# A minibinder against a Uma2 family endonuclease

## The starting design and how it sits

The starting design is a 77-residue helical minibinder against a Uma2 family endonuclease from a Paludibacteraceae bacterium. All structures and binding effects described here are computed, not measured.

Target sequence: MGLLDNYSGIGMCPRPKWQHQNVIVRFICRAAVELQQQGLLLLSEATVTDDWEDLAPDLVVFSPDMEPLCIIEITTHAQCNTIIRKCYELMERFPEAEYFVYDYERQTLYQYDGENDEWLSSSEYILVSKYLNKAMMEYLQN

Starting binder: GLSPEEILDRKLRALFSSPDEFSRREVKFIVSMYAQDLIAEGEYDLAIKAKRVALAEGYFSSPKSLDAVIEEVRRKQ

This is the structural model for those sequences.
């Protein structure tokens, strides 16, 4: 038990983001077939355009003509505000897309409400994407 | 040390006094995160207070977000 814990800390490069990747994989496993059956493309860590230097959200649902429809960012509590700023930059270019930010440390999902210019919390609302049949938390949570 | 209410009051005051660091949109989001943390810690009255203060300071255009927190707290109690 404790021996394995100590092993991971010796002289390592920046800590692996396995929790972040685990959420991405979980979402793909739970949502990809449902999206594909609608002719939509789910990609992870893909740039929003064909410019390889462009912003690359953690997960993007694309239309058949490669327009971003739903953008999902997976983050820590400390990085939530930085990620929100990234979403605002994307919104200037893709205002019709859905935006979700998932804090995997708190297991809290936020969805942007463009009518009120605010983020709705999964603690207060059942958050849904118009492209998926279940509450978004069911695709993301442990 | 400081009580949970004193900690919240200091965080809100610092947040509202930093317009060069946080835009008004960002303040709205950060207050929502504070409320989430307070709910998770069982500090329901403080979660409501955070939203009420931010609404009174003009960060929210309507009571929608405050009403949602109040309703959630009522369901949990």
């Amino acid at each position: 038990m404790g021996l394995l814990d100590n092993y991971s800390g010796i002289g390592m490069c920046p800590r692996p983001k396995w929790q972040h990747q685990n959420v991405i994989v979980r979402f793909i496993c739970r949502a990809a077939v449902e999206l594909q059956q609608q002719g939509l493309l789910l990609l992870s860590e893909a740039t929003v355009t064909d410019d390889w230097e462009d912003l690359a959200p953690d997960l993007v649902v694309f239309s058949p003509d490669m327009e971003p429809l739903c953008i999902i960012e997976i983050t820590t509590h400390a990085q939530c505000n930085t990620i929100i700023r990234k979403c605002y930059e994307l919104m200037e270019r893709f205002p019709e897309a859905e935006y979700f930010v998932y804090d995997y440390e708190r297991q809290t999902l936020y969805q942007y409400d463009g009518e009120n210019d605010e983020w709705l919390s999964s603690s207060e609302y059942i958050l849904v994407s118009k492209y998926l049949n279940k509450a978004m938390m069911e695709y993301l949570q442990n | 040390g400081l009580s949970p209410e004193e900690i919240l009051d200091r965080k809100l005051r610092a947040l509202f006094s930093s317009p060069d660091e946080f835009s008004r949109r960002e303040v709205k989001f950060i207050v929502s995160m504070y409320a989430q943390d307070l709910i998770a810690e069982g500090e329901y009255d403080l979660a409501i207070k955070a939203k009420r203060v931010a609404l009174a300071e003009g960060y929210f255009s309507s009571p929608k977000s405050l009403d949602a927190v109040i309703e959630e707290v009522r369901r949990k109690q």

The binder's helix 2 lies across a target helix and the neighbouring strands. At its centre, Phe29 packs against the target's Cys80, Ile84, Tyr110 and Trp119. On one side, the binder's Arg25 and Glu26 form salt bridges with target Asp117 and Arg85, respectively. On the other, its Gln36 meets target Ser121 and Ser123, while its Asp37 engages target His77 and Arg106. Helices 3 and 4 reach the target's loop around Glu124.

Each variant is built on the current lead, the best design so far, and compared with it.

## The acidic rim around target Glu118 and Glu124

If the binder carries Lys51→Met, it is predicted to bind more strongly. This helix 3 position gives up a salt bridge with target Glu124, and methionine finds no steady contact. Elsewhere, binder Gln36 loses its hydrogen bond to Ser123, while Met33, Phe60 and Lys64 gain packing on the target's Tyr110, Glu118 and Leu120, respectively. The benefit may therefore come from how the rest of the interface settles. This variant becomes the current lead.

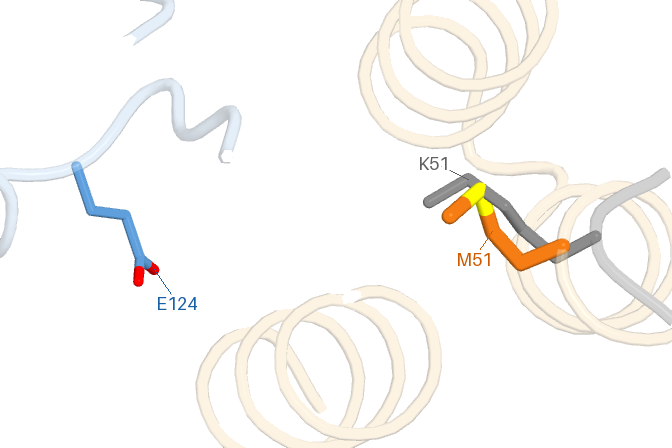
Lys51→Met near Glu124, with the old side chain in gray, the new one in orange and the target in blue. The close-ups each come from a single predicted structure, whose polar contacts are dashed; only those that persist from model to model count as bonds in the text.

Once Phe60→Asp + Lys76→Glu is introduced, the design is predicted to be a far weaker binder. Phe60, in a loop, packs on target Glu118, and Lys76 in helix 4 bonds to target Ser123 and Glu124. The variant has no reliable modelled placement. Both mutations put an acid near a target acid, so repulsion is plausible, but their effects cannot be separated.

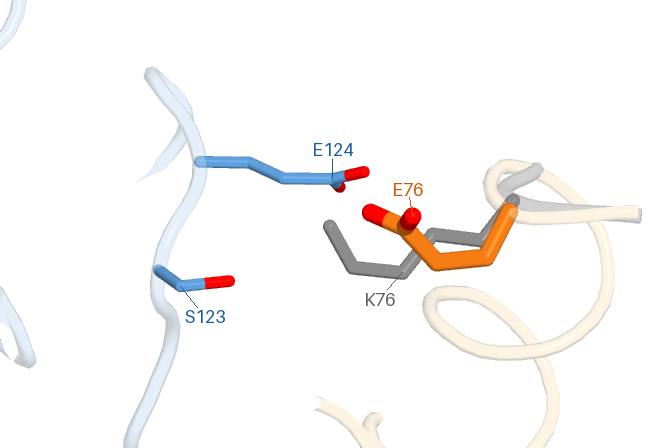
Lys76→Glu near target Ser123 and Glu124, with the variant laid onto the earlier pose.

## The central helix and its flanks

Versus the current lead, Glu26→Ala binds far worse in the model. The glutamate in helix 2 packs and forms a salt bridge with target Arg85, whereas alanine only grazes target Tyr88. New packing between the binder's N-terminal region and the target's Leu3 and Leu4 evidently cannot replace that charge pair.

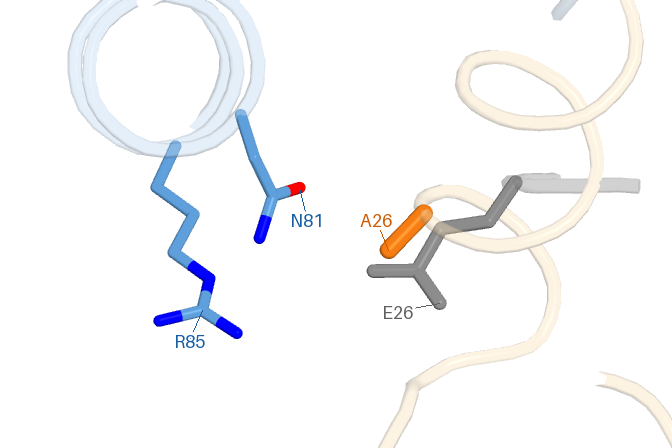
Glu26→Ala beside target Asn81 and Arg85.

As long as Phe29→Tyr is included, the binder is expected to fall far short of the current lead. The ring keeps target Cys80, Ile84 and Trp119 and gains packing and a backbone hydrogen bond at Asn81, but it leaves Tyr110. Binder Arg75 also loses its salt bridge with Glu124. Accommodating a hydroxyl probably disturbs the ring's fit in this largely nonpolar pocket.

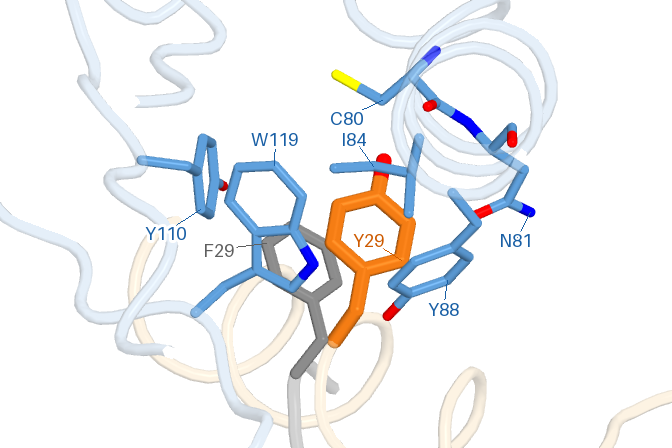
Phe29→Tyr among target Cys80, Asn81, Ile84, Tyr88, Tyr110 and Trp119.

Per the model, Glu72→Ala probably impairs recognition of the target. Although this helix 4 glutamate sits near the like charge of target Glu124, it hydrogen-bonds to the side chain and backbone of target Ser123. Alanine hardly reaches either residue, the binder shifts, and its Met33 loses target Tyr110. The hydrogen bonds appear to be worth more than the repulsion costs.

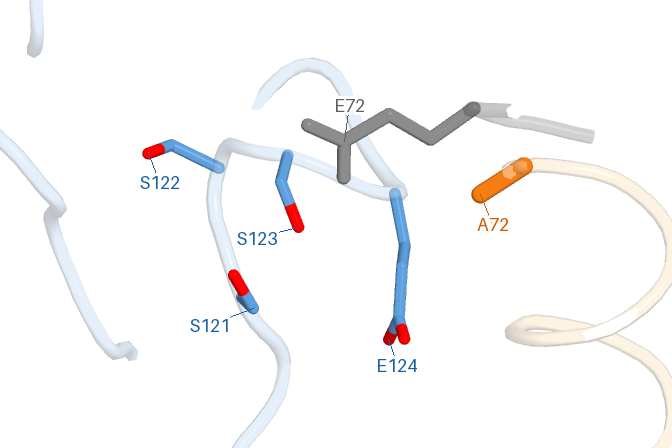
Glu72→Ala beside the target segment from Ser121 to Glu124.

Consider Gln36→Asp. Relative to the current lead, predicted affinity is lowered. The helix 2 glutamine packs on target Thr108, Ser121 and Ser122 and hydrogen-bonds to Ser121. The shorter aspartate bonds to Tyr110, Ser121 and Ser123, but gives up the packing and brings negative charge near target Glu124. Binder Glu72 loses its bonds to Ser123, so the new bonds may come at the expense of existing ones.

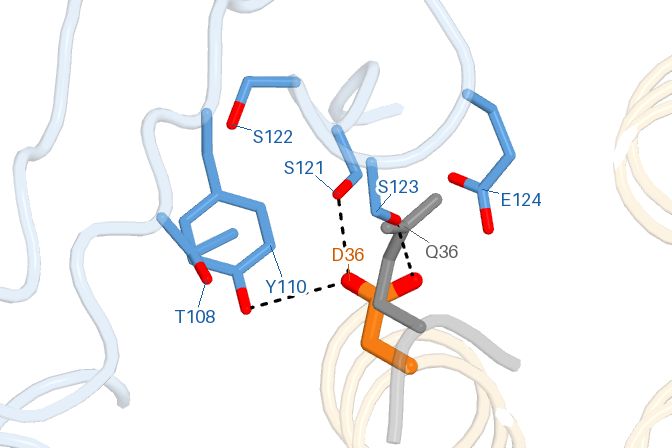
Gln36→Asp with target Thr108, Tyr110 and Ser121 through Glu124.

If Phe29→Leu is made, the binder is expected to bind less strongly. Leucine retains target Ile84, Tyr110 and Trp119 but not Cys80. Nearby, binder Arg25 loses its hydrogen bond to target Tyr112, and binder Glu26 parts from Arg85. A smaller, branched side chain seems to fill the pocket less well and unsettle its neighbours.

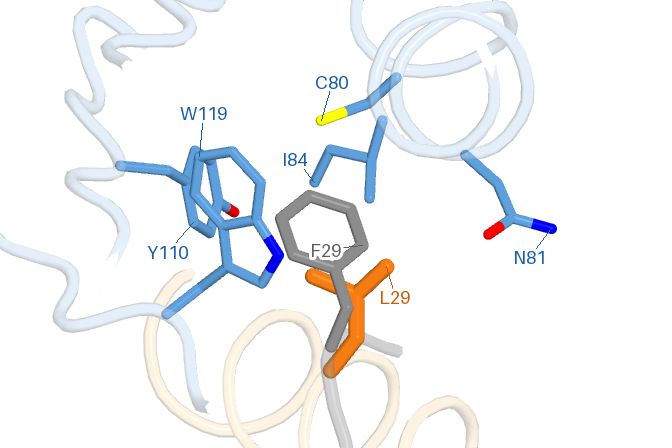
Phe29→Leu among target Cys80, Asn81, Ile84, Tyr110 and Trp119.

Once Glu26→Gln + Arg75→Thr is introduced, the design becomes a weaker binder in the prediction. Gln26 keeps only marginal contact with target Arg85, and Thr75 in helix 4 packs on target Glu124 where arginine forms a salt bridge. Each mutation removes a charge pair, and either could contribute.

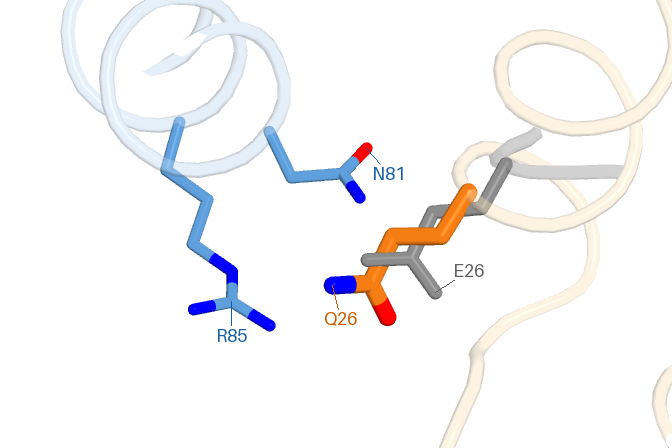
Glu26→Gln beside target Asn81 and Arg85.

Versus the current lead, Gln36→Arg is predicted to bind far worse. Arginine keeps the hydrogen bond to target Ser121, packs on Tyr110 and gains a salt bridge with Glu124. However, the binder moves, and its Met33, Lys64 and Glu72 lose contacts with target Tyr110, Leu120 and the Ser123 backbone, respectively. The longer side chain probably fits only by displacing the surrounding interface.

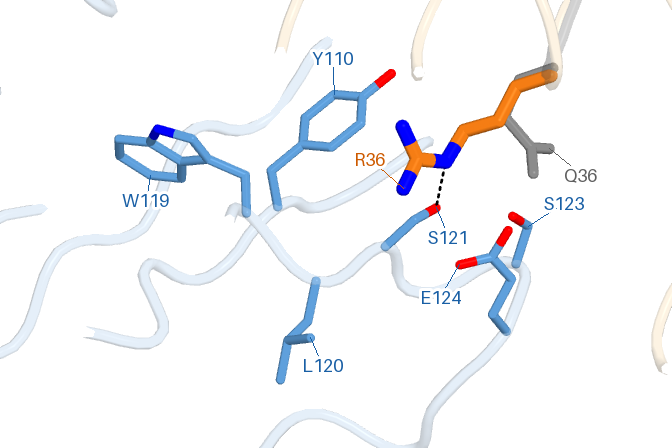
Gln36→Arg with target Tyr110, Trp119, Leu120, Ser121, Ser123 and Glu124, with the old binder laid onto the new pose.

As long as Glu21→Ser is the only change, the binder is expected to track the current lead closely. This loop residue hydrogen-bonds to target Arg85 through its backbone, and with serine only a faint contact remains. Neither that bond nor the acidic side chain seems to matter much. The mutation is not carried forward.

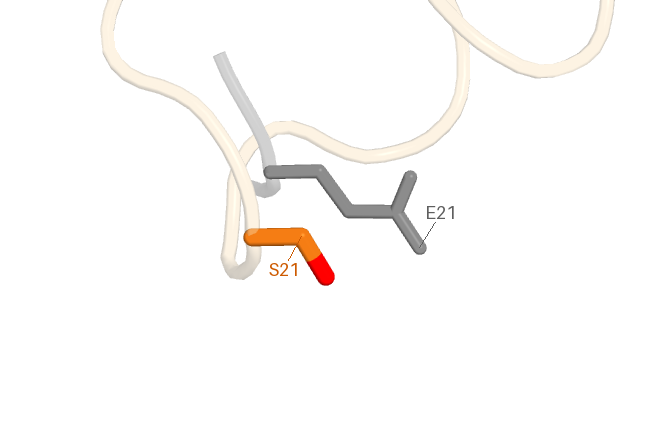
Glu21→Ser, with no target residue close enough to be drawn.

Per the model, Glu26→Ile + Ser61→Asn probably weakens recognition. Ile26 trades the salt bridge with target Arg85 for packing on Ile84. In a binder loop, Asn61 hydrogen-bonds to the backbone of target Asn116, which serine only brushes. The result fits the earlier changes at position 26, though the pairing prevents a firm attribution.

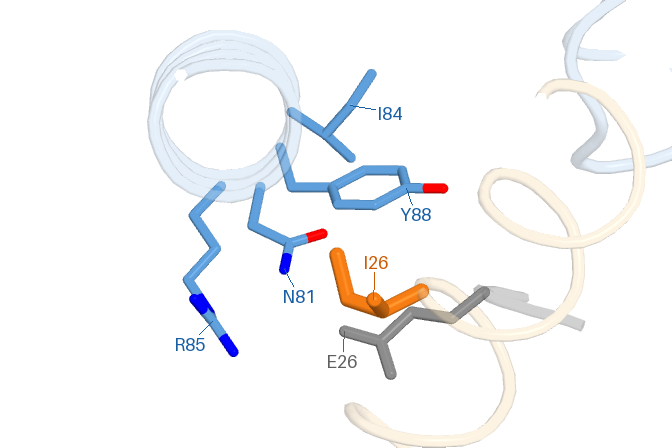
Glu26→Ile with target Asn81, Ile84, Arg85 and Tyr88.

Consider Phe29→Leu + Lys76→Arg. Computed affinity falls far below that of the current lead. Leu29 again misses target Cys80, while Arg76 keeps the salt bridge with target Glu124 but loses lysine's hydrogen bond to Ser123. Since Phe29→Leu alone costs less, arginine seems to add a penalty in this background despite preserving the charge.

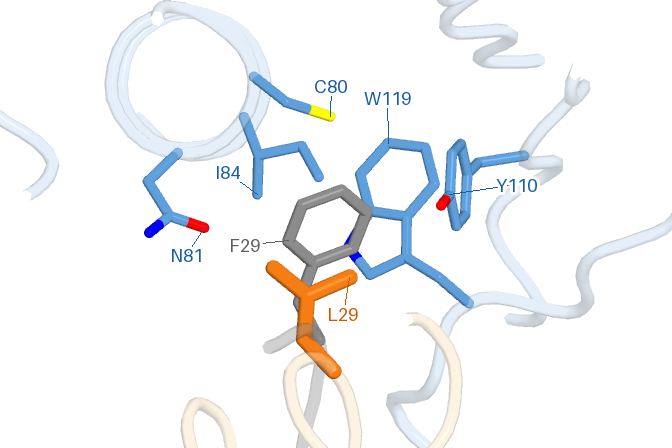
Phe29→Leu in the paired variant, among target Cys80, Asn81, Ile84, Tyr110 and Trp119.

If the binder takes Phe22→Leu + Phe29→Met, it is predicted to bind less strongly. Loop position 22 loses its faint contact with target Asn81 and Arg85. Met29, like leucine, holds target Ile84, Tyr110 and Trp119 but not Cys80, and binder Arg25 again loses its bond to Tyr112. This suggests that the pocket prefers a flat ring, although Phe22→Leu may share responsibility.

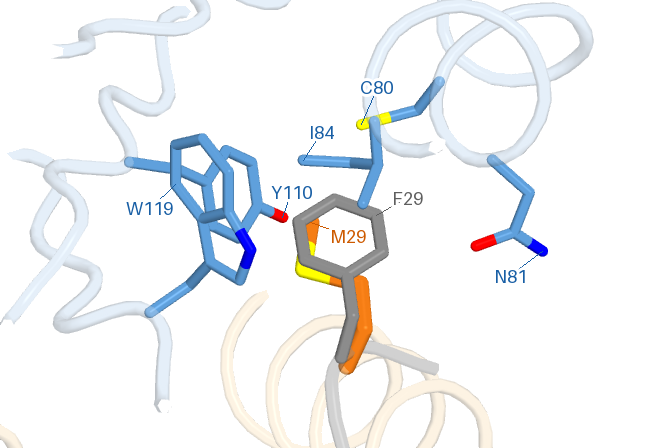
Phe29→Met among target Cys80, Asn81, Ile84, Tyr110 and Trp119.

Once Arg25→Glu + Lys76→Pro is introduced, the design is expected to be a much weaker binder. Arg25 packs on target Tyr88, hydrogen-bonds to Tyr112 and pairs with Asp117, while Lys76 holds target Ser123 and Glu124. The variant cannot be placed with confidence. Glutamate could repel Asp117, and proline removes a positive charge and may distort the end of helix 4.

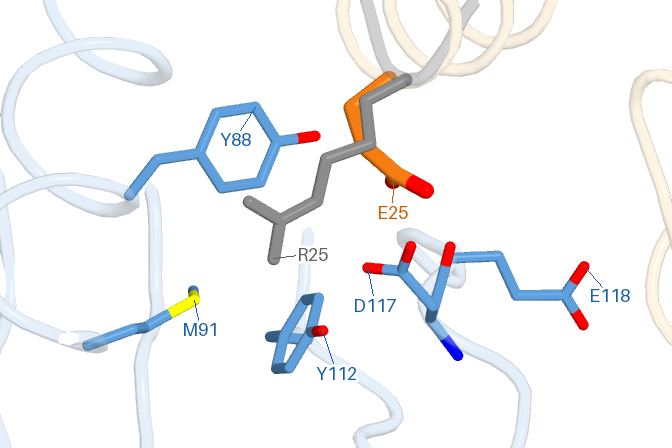
Arg25→Glu near target Tyr88, Met91, Tyr112, Asp117 and Glu118, with the variant laid onto the earlier pose.

## The target's C-terminal strand and loop

Versus the current lead, Arg75→Gln binds worse in the prediction. The salt bridge with target Glu124 disappears, and glutamine merely skims Glu124 and Ile126. This single mutation supports a role for positive charge at the end of helix 4.

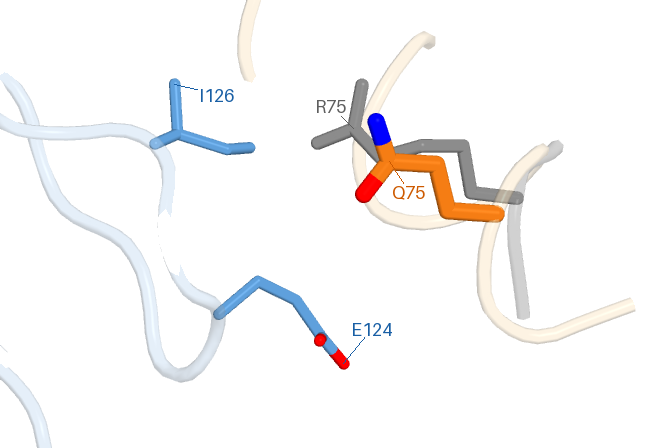
Arg75→Gln near target Glu124 and Ile126.

As long as Gln36→Glu is included, the binder is predicted to underperform the current lead. Glutamate hydrogen-bonds to target Tyr110, Ser121 and Ser123 and packs on Tyr110, but gives up glutamine's packing on Thr108, Ser121 and Ser122. Binder Met33 and Lys64 lose target Tyr110 and Leu120. With side-chain length preserved, the result points to a preference for the neutral amide.

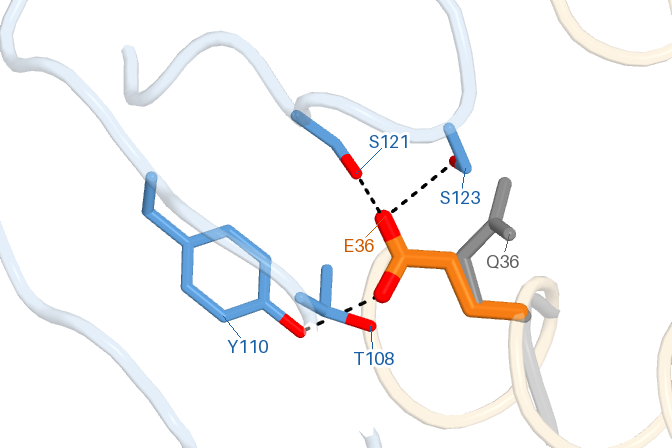
Gln36→Glu with target Thr108, Tyr110, Ser121 and Ser123, with the old binder laid onto the new pose.

Per the model, Ala68→Met probably enhances recognition. In the current lead, this helix 4 alanine has no steady target contact. Methionine reaches the target's Leu120, Ile126 and Leu127, and covering that nonpolar patch plausibly outweighs the packing lost between binder Ile30 and target Asn81. The variant becomes the current lead, carrying Met51 and Met68.

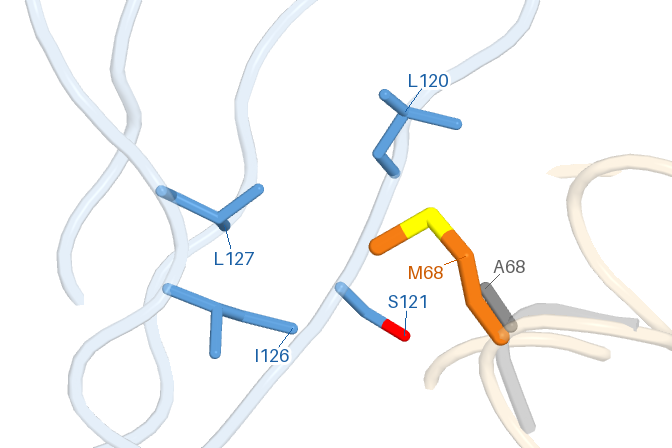
Ala68→Met with target Leu120, Ser121, Ile126 and Leu127.

## The target's N-terminal segment and the Ser123 loop

Consider Tyr34→Phe + Ile48→Val. Relative to the current lead, predicted affinity is raised. Tyr34 in helix 2 has no steady target contact, whereas Phe34 packs on target Leu4 and Tyr7. Binder Ala14, Leu15 and Phe22 also gain packing on Leu4. Removing the hydroxyl may let this target segment settle onto a nonpolar surface. Position 48 in helix 3 makes no steady target contact either way, but could act through the binder's fold, so the credit stays with the pair. Both mutations join the current lead.

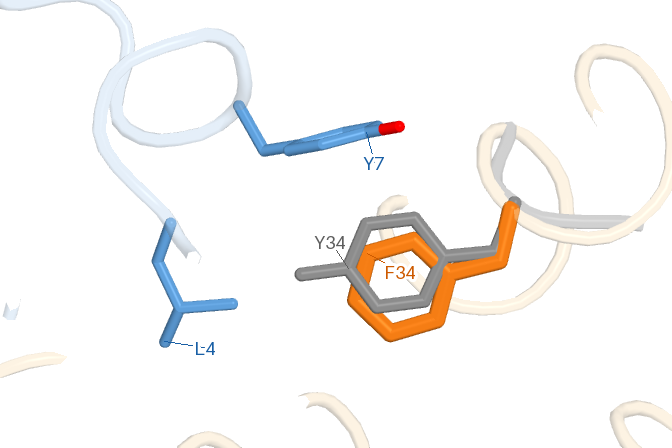
Tyr34→Phe with target Leu4 and Tyr7.

If the binder is given Glu72→His, it is expected to bind less strongly. Histidine removes the like charge near target Glu124 while keeping the packing there and a hydrogen bond to Ser123, but it loses the bond to the Ser123 backbone. As with alanine, relief from repulsion apparently does not pay for weaker anchoring.

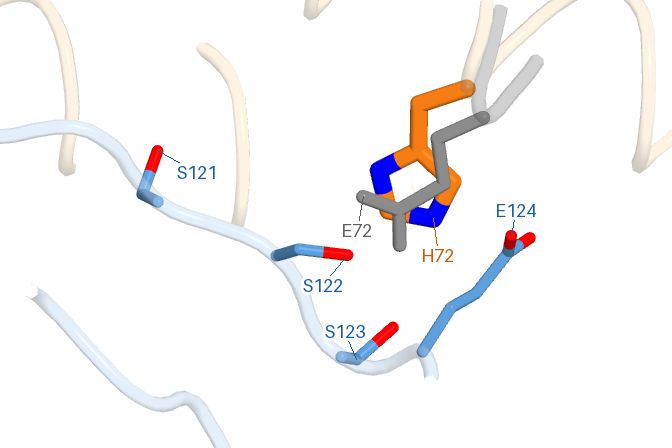
Glu72→His beside the target segment from Ser121 to Glu124.

## The final design

The best design overall carries Tyr34→Phe + Ile48→Val + Lys51→Met + Ala68→Met. It is predicted to bind far better than the start, with a confidently modelled interface.

Final binder: GLSPEEILDRKLRALFSSPDEFSRREVKFIVSMFAQDLIAEGEYDLAVKAMRVALAEGYFSSPKSLDMVIEEVRRKQ

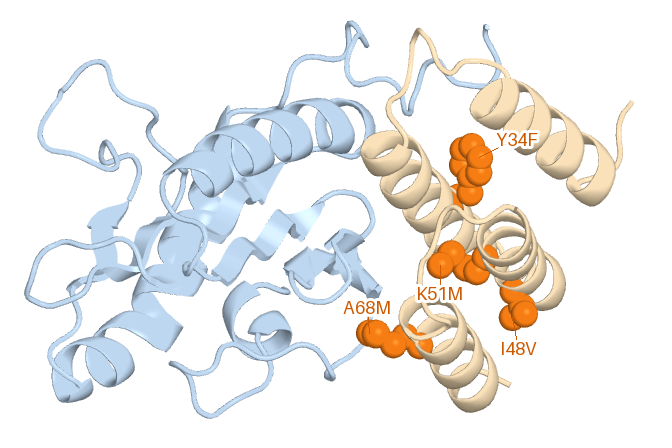
The final complex, with the target in pale blue, the binder in pale orange and side chains that differ from the start as orange spheres.

## What this target wants from a binder

The predictions favor phenylalanine at binder position 29, filling the pocket lined by target Cys80, Ile84, Tyr110 and Trp119. Beside it, they favor an acid at 26 for target Arg85 and a neutral glutamine at 36 against Thr108 and Ser121. Binder Arg25 pairs with target Asp117, though it is only changed alongside another mutation. Binder Met33 and Asp37 also carry contacts around target His77 and remain untested.

On helix 4, the predictions favor glutamate at 72 to hold target Ser123, with Arg75 and probably Lys76 facing Glu124. Nonpolar additions at the edges also fare well: methionine at 68 against target Leu120, and phenylalanine at 34 against target Leu4 and Tyr7, the latter tested only with Val48. Position 51 does better as methionine than as lysine, and position 21 tolerates serine.

The models argue against a hydroxyl or an aliphatic replacement at 29, a charge of either sign at 36, and removing the acids at 26 and 72. Placing new acids opposite the target's Asp117, Glu118 and Glu124 also looks risky. An added hydrogen bond or salt bridge is a poor guide on its own, because several variants gain one while losing nearby packing and predicted affinity.